Designing a minibinder against a BRO family protein from Endozoicomonas

Target sequence: MTVFVNVENPAYGTFRLAVMSLQTGEVYYEAKPIIKALGYPDAEKVFEQLCSSGIHLQVNDEYISVIPDSDVRRLVSHSSESDARHFSQWLLKDARRSALNQMRKLNRF

Starting binder: SKFPSNEKKLRKKIRKALKAVAKKKGKPEEIDLDDDEMEDAMIIFEFFVKENPEIEDEEEAILLFAKLIISR

Folding the sequences together gives this model.
């Protein structure tokens, strides 16, 4: 069961995380907002070139591409943005933690 | 929780189990989790326990969790 959670960063905007399994806590990240935050001009082309482990998921009437940590790190490594490393650190640690905590609040009994 | 260990003791047991399972499966990059990774693992263990209520033994729950995490 995949659960979608939005996490907001004051500097970069809103990012959608996909918790792929409640039992494992495996997290994927919606690719397009990340690619844009990292300064790439053509998100669709960049996704095809750099996100080798991407998955397409349906959310209501929307189809999105989500990527694992390894693809995020690859995007960061090719980005010319001076704060790409700082953004990645926030995304892969703080945003991930926030998503898990939001799910913890929703799943309490 | 229904298990006897407090958070500190539980964290230590989970870290030890993850390390042991990762070593046996030849995944050395998953042997030593940093503090942030361990905090995430503690949250996920809460989910795991809720999703598997039939597991009443703490040590069994920890081992099965570690096997699931390392094999994902």

All structures and binding changes described here are computed predictions rather than measurements.

1. Binder L68, in helix 3, rests against target Q23 and T24, while the terminal R72 has no steady partner. Is the predicted effect of L68R with R72V on affinity positive, negative, or null?

Result: Negative. The candidate has no reliable placement on the target. A charged arginine may be a poor substitute for leucine against this target loop, though either mutation could be responsible.

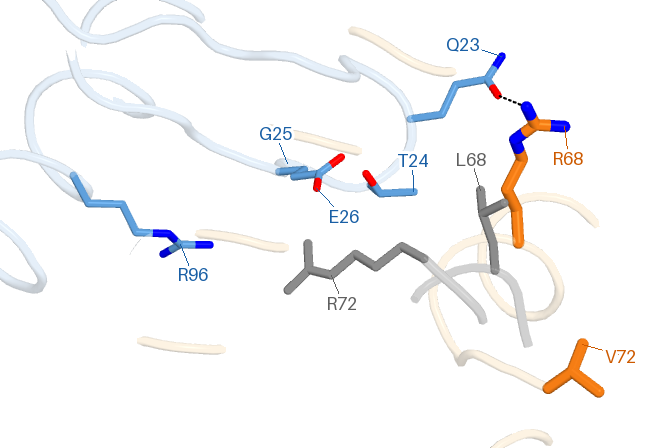
L68R and R72V near target Q23, T24 and R96, with old side chains in gray, new ones in orange and target residues in blue. The close-ups each come from a single predicted structure, whose polar contacts are dashed; only those that persist from model to model count as bonds in the text.

2. In binder helix 2, D36 forms salt bridges with target K93 and R97 and a backbone hydrogen bond to R97. Binder E39 also lies against that arginine. Should the variant carrying D36K and E39N be considered a downgrade from the running best?

Result: Yes, a predicted downgrade. Its binding geometry is uncertain. Removing acids and adding a lysine beside basic target residues probably turns attraction into repulsion.

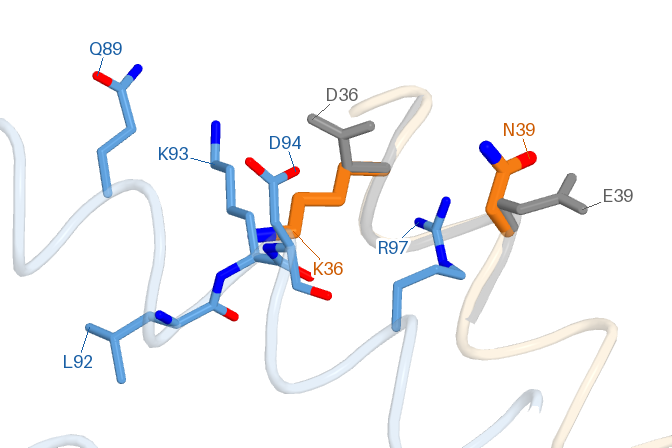
D36K and E39N, overlaid on the earlier pose, near target K93 and R97.

3. Binder I44, in helix 2, sits against target T24, G25 and L100, and E51 on the same helix touches target Q23. What happens to predicted binding when the binder carries I44F and E51A?

Result: Binding probably deteriorates, and no clear docking arrangement emerges. Phenylalanine may be too large for the space between the target's loop and helix, although shortening E51 could also contribute.

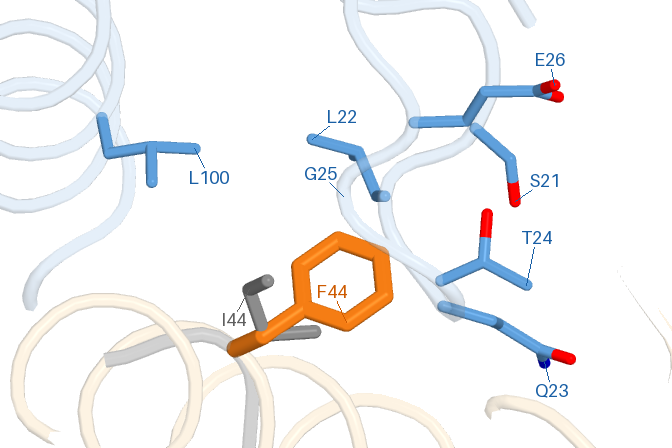
I44F, overlaid on the earlier pose, near target T24, G25 and L100.

4. Binder D36 pairs with target K93 and R97, and binder L68 contacts the target loop at Q23 and T24. Is the interaction likely to be reinforced by D36Q with L68Y?

Result: No, likely undermined. The new contacts cannot be assigned with confidence. Glutamine plausibly gives up the salt bridges with little in return, and tyrosine may crowd the loop.

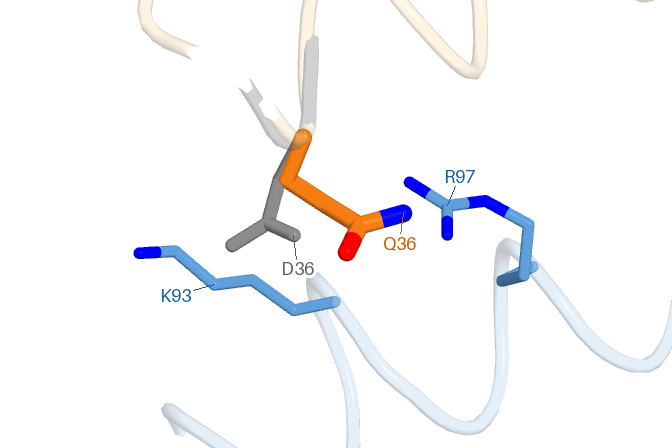
D36Q, overlaid on the earlier pose, beside target K93 and R97.

5. Say we engineer D36N and R72F into the binder, replacing the acid that meets target K93 and R97 and a terminal residue with no lasting target contact. Gain, loss, or no real change in predicted binding?

Result: Loss. The modelled complex is poorly defined. Asparagine keeps aspartate's shape without its charge, so it may simply offer less to the basic patch. The share due to R72F is unknown.

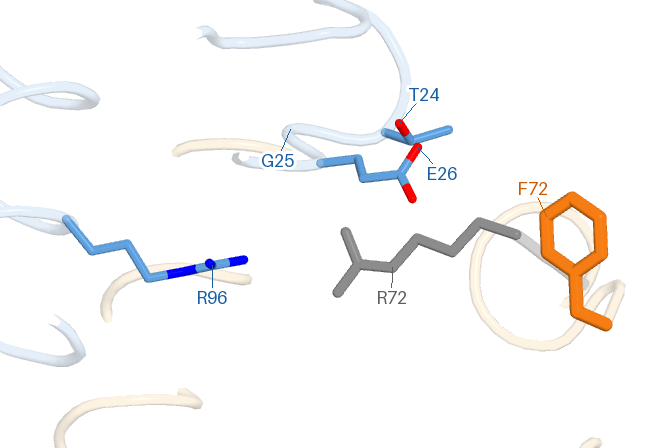
R72F, overlaid on the earlier pose, near target T24, E26 and R96.

6. Binder K23, in helix 1, makes no steady contact with the target. Binder F47, in helix 2, nestles against target L22, M103 and R104. Is the computed effect of K23A with F47M on affinity positive, negative, or null?

Result: Positive, and large. This candidate becomes the running best. Binder M47 keeps target M103 and R104 but lets go of L22. Elsewhere, binder F48 now touches target Q23, and binder N52 hydrogen-bonds to it. Flexible methionine may let the helix settle more comfortably than a rigid ring does. A23 remains out of contact, but an indirect benefit, such as a steadier helix, cannot be excluded.

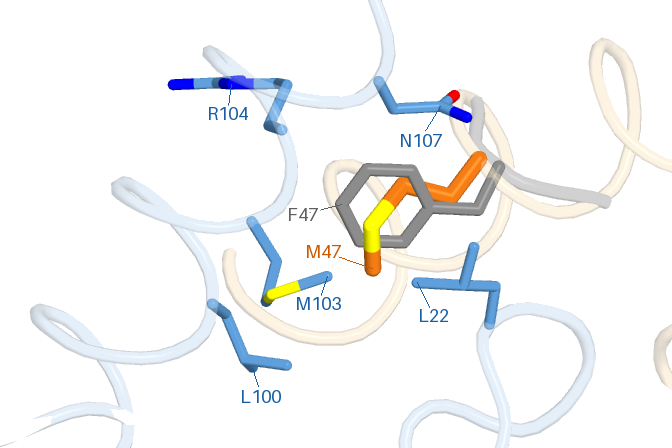
F47M among target L22, M103 and R104.

7. Binder D34, in a loop, only grazes target K93. Binder D40, in helix 2, forms a salt bridge with target R97 and lies against L100. Should D34E with D40S be considered a downgrade from the running best?

Result: Yes, a large predicted downgrade, with no dependable pose. Serine is short and uncharged, so losing the D40 salt bridge seems a likelier cause than lengthening a peripheral acid.

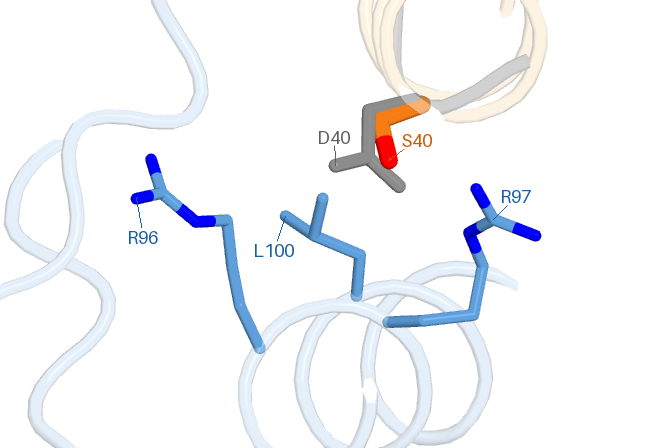
D40S, overlaid on the earlier pose, near target R96, R97 and L100.

8. Binder D40 engages target R97 and L100, and one helical turn along, binder I43 covers target L100 and R104. What happens to predicted binding when the binder carries D40E and I43E?

Result: Binding probably deteriorates sharply. The binder's position is left unresolved. Even on this basic surface, extra negative charge may not repay the loss of hydrophobic cover for target L100. The longer acid at position 40 could also be misaligned.

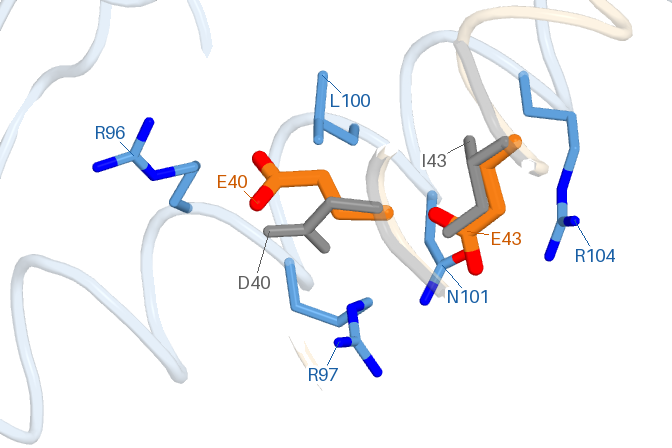
D40E and I43E, overlaid on the earlier pose, near target R97, L100 and R104.

9. Binder F48, in helix 2, leans on target Q23, whereas F65, in helix 3, has no regular target partner. Is the interaction likely to be reinforced by F48Y with F65W?

Result: No, likely undermined. Binder Y48 still touches target Q23, and W65 adds a hydrogen bond to that residue's backbone. However, binder E46 loses its salt bridge with target R104. The larger rings may shift the binder, so that a local gain costs a more valuable contact elsewhere.

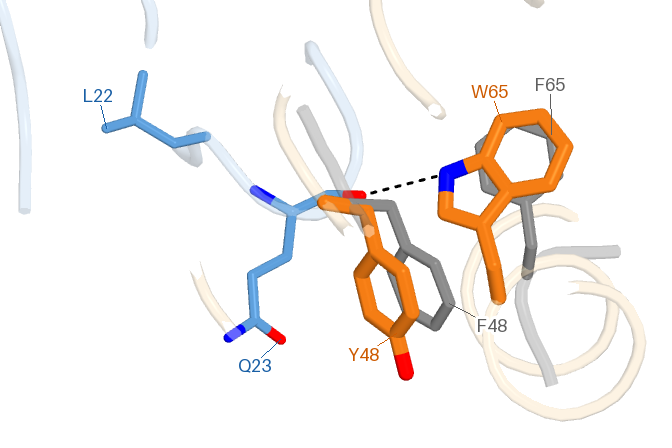
F48Y and F65W beside target L22 and Q23.

10. Binder D36 holds target R97 through a salt bridge and a backbone hydrogen bond, and binder I44 meets target T24, G25 and L100. Say we introduce D36W and I44V. Gain, loss, or no real change in predicted binding?

Result: Gain, and both mutations join the running best. Binder W36 lies against target K93 and R97 and keeps the backbone hydrogen bond, while the smaller V44 retains isoleucine's partners. A broad ring can cover the long stems of lysine and arginine, which may compensate for the lost charge as the earlier lysine, glutamine and asparagine could not. Neither mutation is tested alone, so the credit cannot be divided.

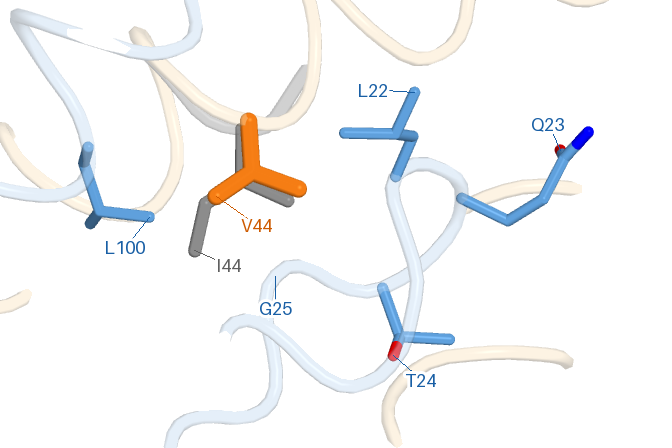
I44V near target T24, G25 and L100.

11. Binder V44 fits against target T24, G25 and L100, with binder F48 on target Q23 nearby. Is the predicted effect of V44F with F48Y on affinity positive, negative, or null?

Result: Strongly negative. No trustworthy bound arrangement is found. As in candidate 3, a ring at position 44 accompanies a loss, suggesting a tight space, but F48Y also appears in an earlier losing candidate.

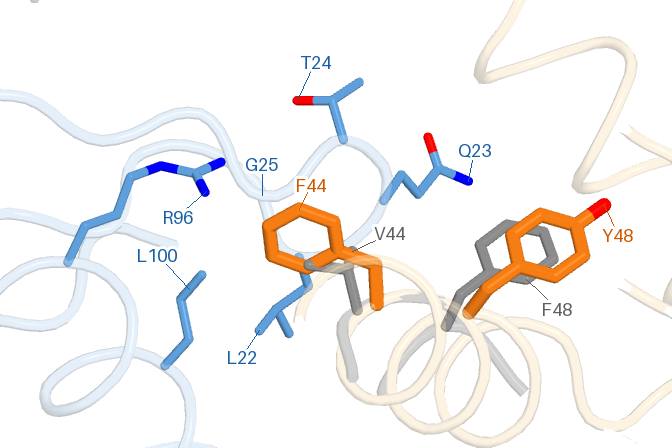
V44F and F48Y near target Q23, T24, G25 and L100.

12. Binder I43 contacts target L100 and R104, and binder N52, in the loop after helix 2, hydrogen-bonds to target Q23. Should I43R with N52Q be considered a downgrade from the running best?

Result: Yes, a severe downgrade is predicted, and the docking is uncertain. Arginine would put positive charge beside target R104. Since the candidate with glutamate here also loses, position 43 probably needs a nonpolar side chain. Lengthening N52 may disturb its hydrogen bond too.

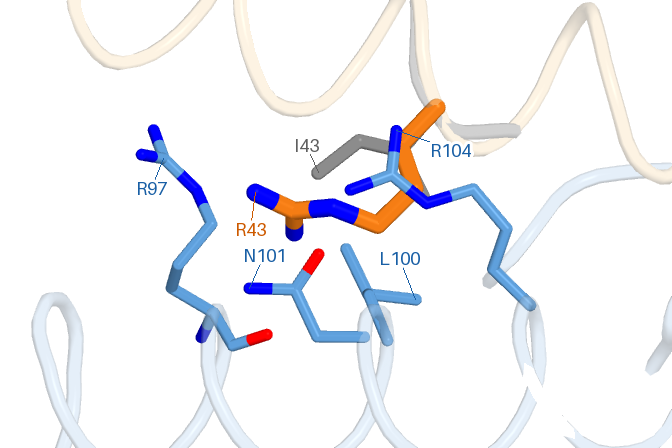
I43R, overlaid on the earlier pose, near target L100 and R104.

13. Binder D40 now bridges to target R96 and R97 while touching L100. Binder E46, also in helix 2, lies along target R104 and forms salt bridges with it and R108. What happens to predicted binding with D40S and E46Y?

Result: Binding probably deteriorates greatly. The candidate finds no convincing seat on the target, plausibly because the arginines on both sides of target L100 lose their acidic partners.

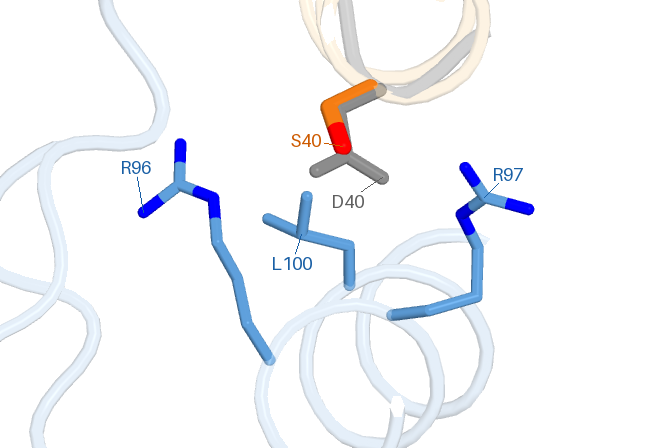
D40S, overlaid on the earlier pose, facing target R96, R97 and L100.

14. Binder M47 rests on target M103 and R104, and binder F48 on target Q23. Is the interaction likely to be reinforced by M47F with F48Y?

Result: No, likely undermined by a wide margin. Binder F47 regains target L22 and keeps R104 but misses M103. Binder Y48 stays on target Q23, and binder L68 picks up target T24. Meanwhile, binder D40 and V44 lose touch with target L100, and binder E46 no longer lies along target R104. The rings may tilt the binder toward the loop and away from the target helix. This fits a preference for methionine at 47, though F48Y clouds the comparison.

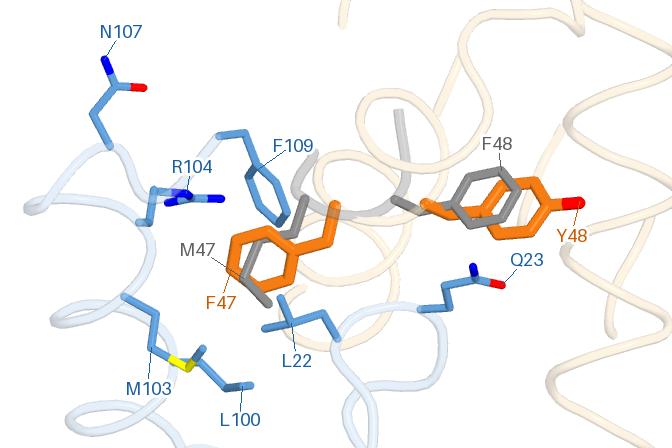
M47F and F48Y near target L22, Q23, M103 and R104.

15. Binder D40 meets target R96, R97 and L100, and binder E51, at the end of helix 2, now touches target L22. Say we substitute D40W and E51P. Gain, loss, or no real change in predicted binding?

Result: A heavy loss, without a credible pose. Tryptophan removes the salt bridges and may be too bulky at this central position, while proline could distort the end of the helix.

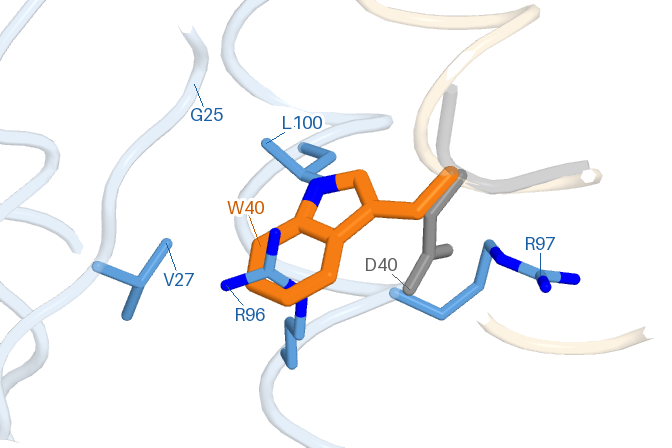
D40W, overlaid on the earlier pose, near target R96, R97 and L100.

16. Binder E46 pairs with target R104 and R108, and binder E51 reaches target L22. Is the expected effect of E46Q with E51D on affinity positive, negative, or null?

Result: Markedly negative. The interface can no longer be modelled with confidence. Both mutations look conservative, but glutamine cannot form salt bridges, and aspartate may be too short to reach the leucine.

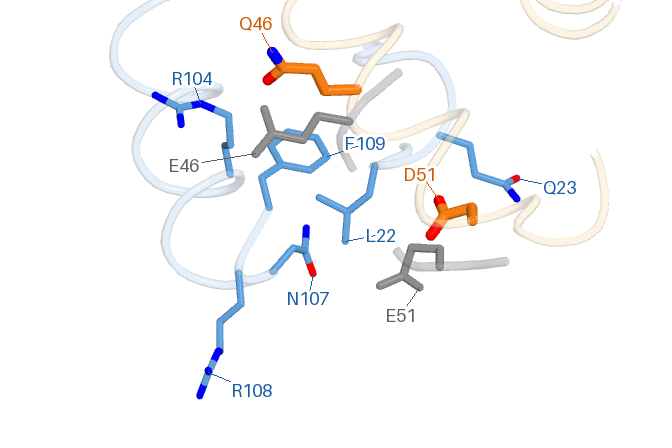
E46Q and E51D near target L22, R104 and R108.

17. Binder D40 is paired with target R96 and R97, and binder E46 with target R104 and R108. Should D40Q with E46W be considered a downgrade from the running best?

Result: Yes, a large predicted downgrade, with the binder's placement in doubt. As in candidate 13, both acids are gone, and neither an amide nor a ring appears to make up for them.

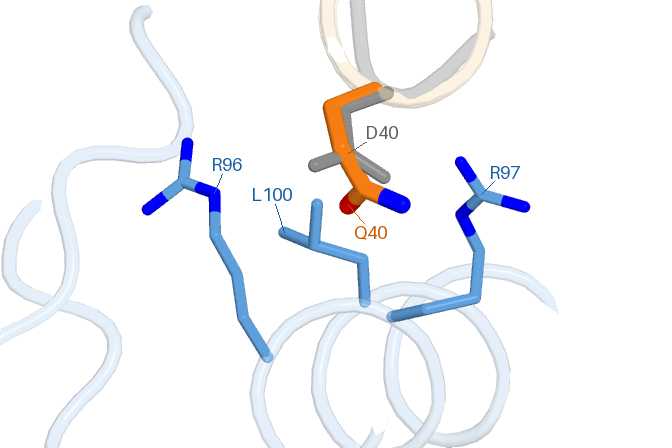
D40Q, overlaid on the earlier pose, beside target R96, R97 and L100.

The best design overall is candidate 10, carrying K23A, D36W, I44V and F47M. It is predicted to bind far better than the start, through a confidently modelled interface.

Final binder: SKFPSNEKKLRKKIRKALKAVAAKKGKPEEIDLDDWEMEDAMIVFEMFVKENPEIEDEEEAILLFAKLIISR

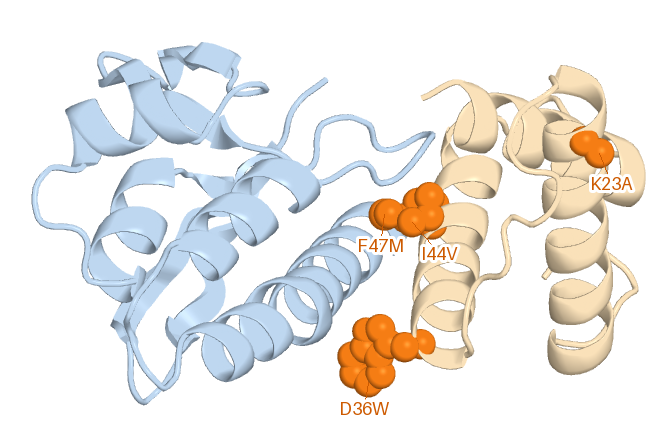
The final complex, with the target in pale blue, the binder in pale orange and the mutated side chains as orange spheres.

The predictions favor a binder whose helix 2 covers the hydrophobic patch at target L100 and M103 and supplies acids to the surrounding arginines. Because every candidate changes a pair of residues, preferences at single positions remain inferences.

Binder D40 faces target R96 and R97, and binder E46 faces target R104 and R108. Every candidate that replaces either does much worse. The favored nonpolar core is isoleucine at binder position 43, a compact valine or isoleucine at 44, and flexible methionine at 47. At position 36, tryptophan against target K93 and R97 can stand in for an acid. Binder F48, E51, N52, I69 and R72 complete the interface along target L22 to T24.

The predictions disfavor charge at binder position 43, lysine or amides at 36, phenylalanine at 44 or 47, and tyrosine at 48. They also caution against gaining contacts with the target's loop at the expense of those around its L100 and R104.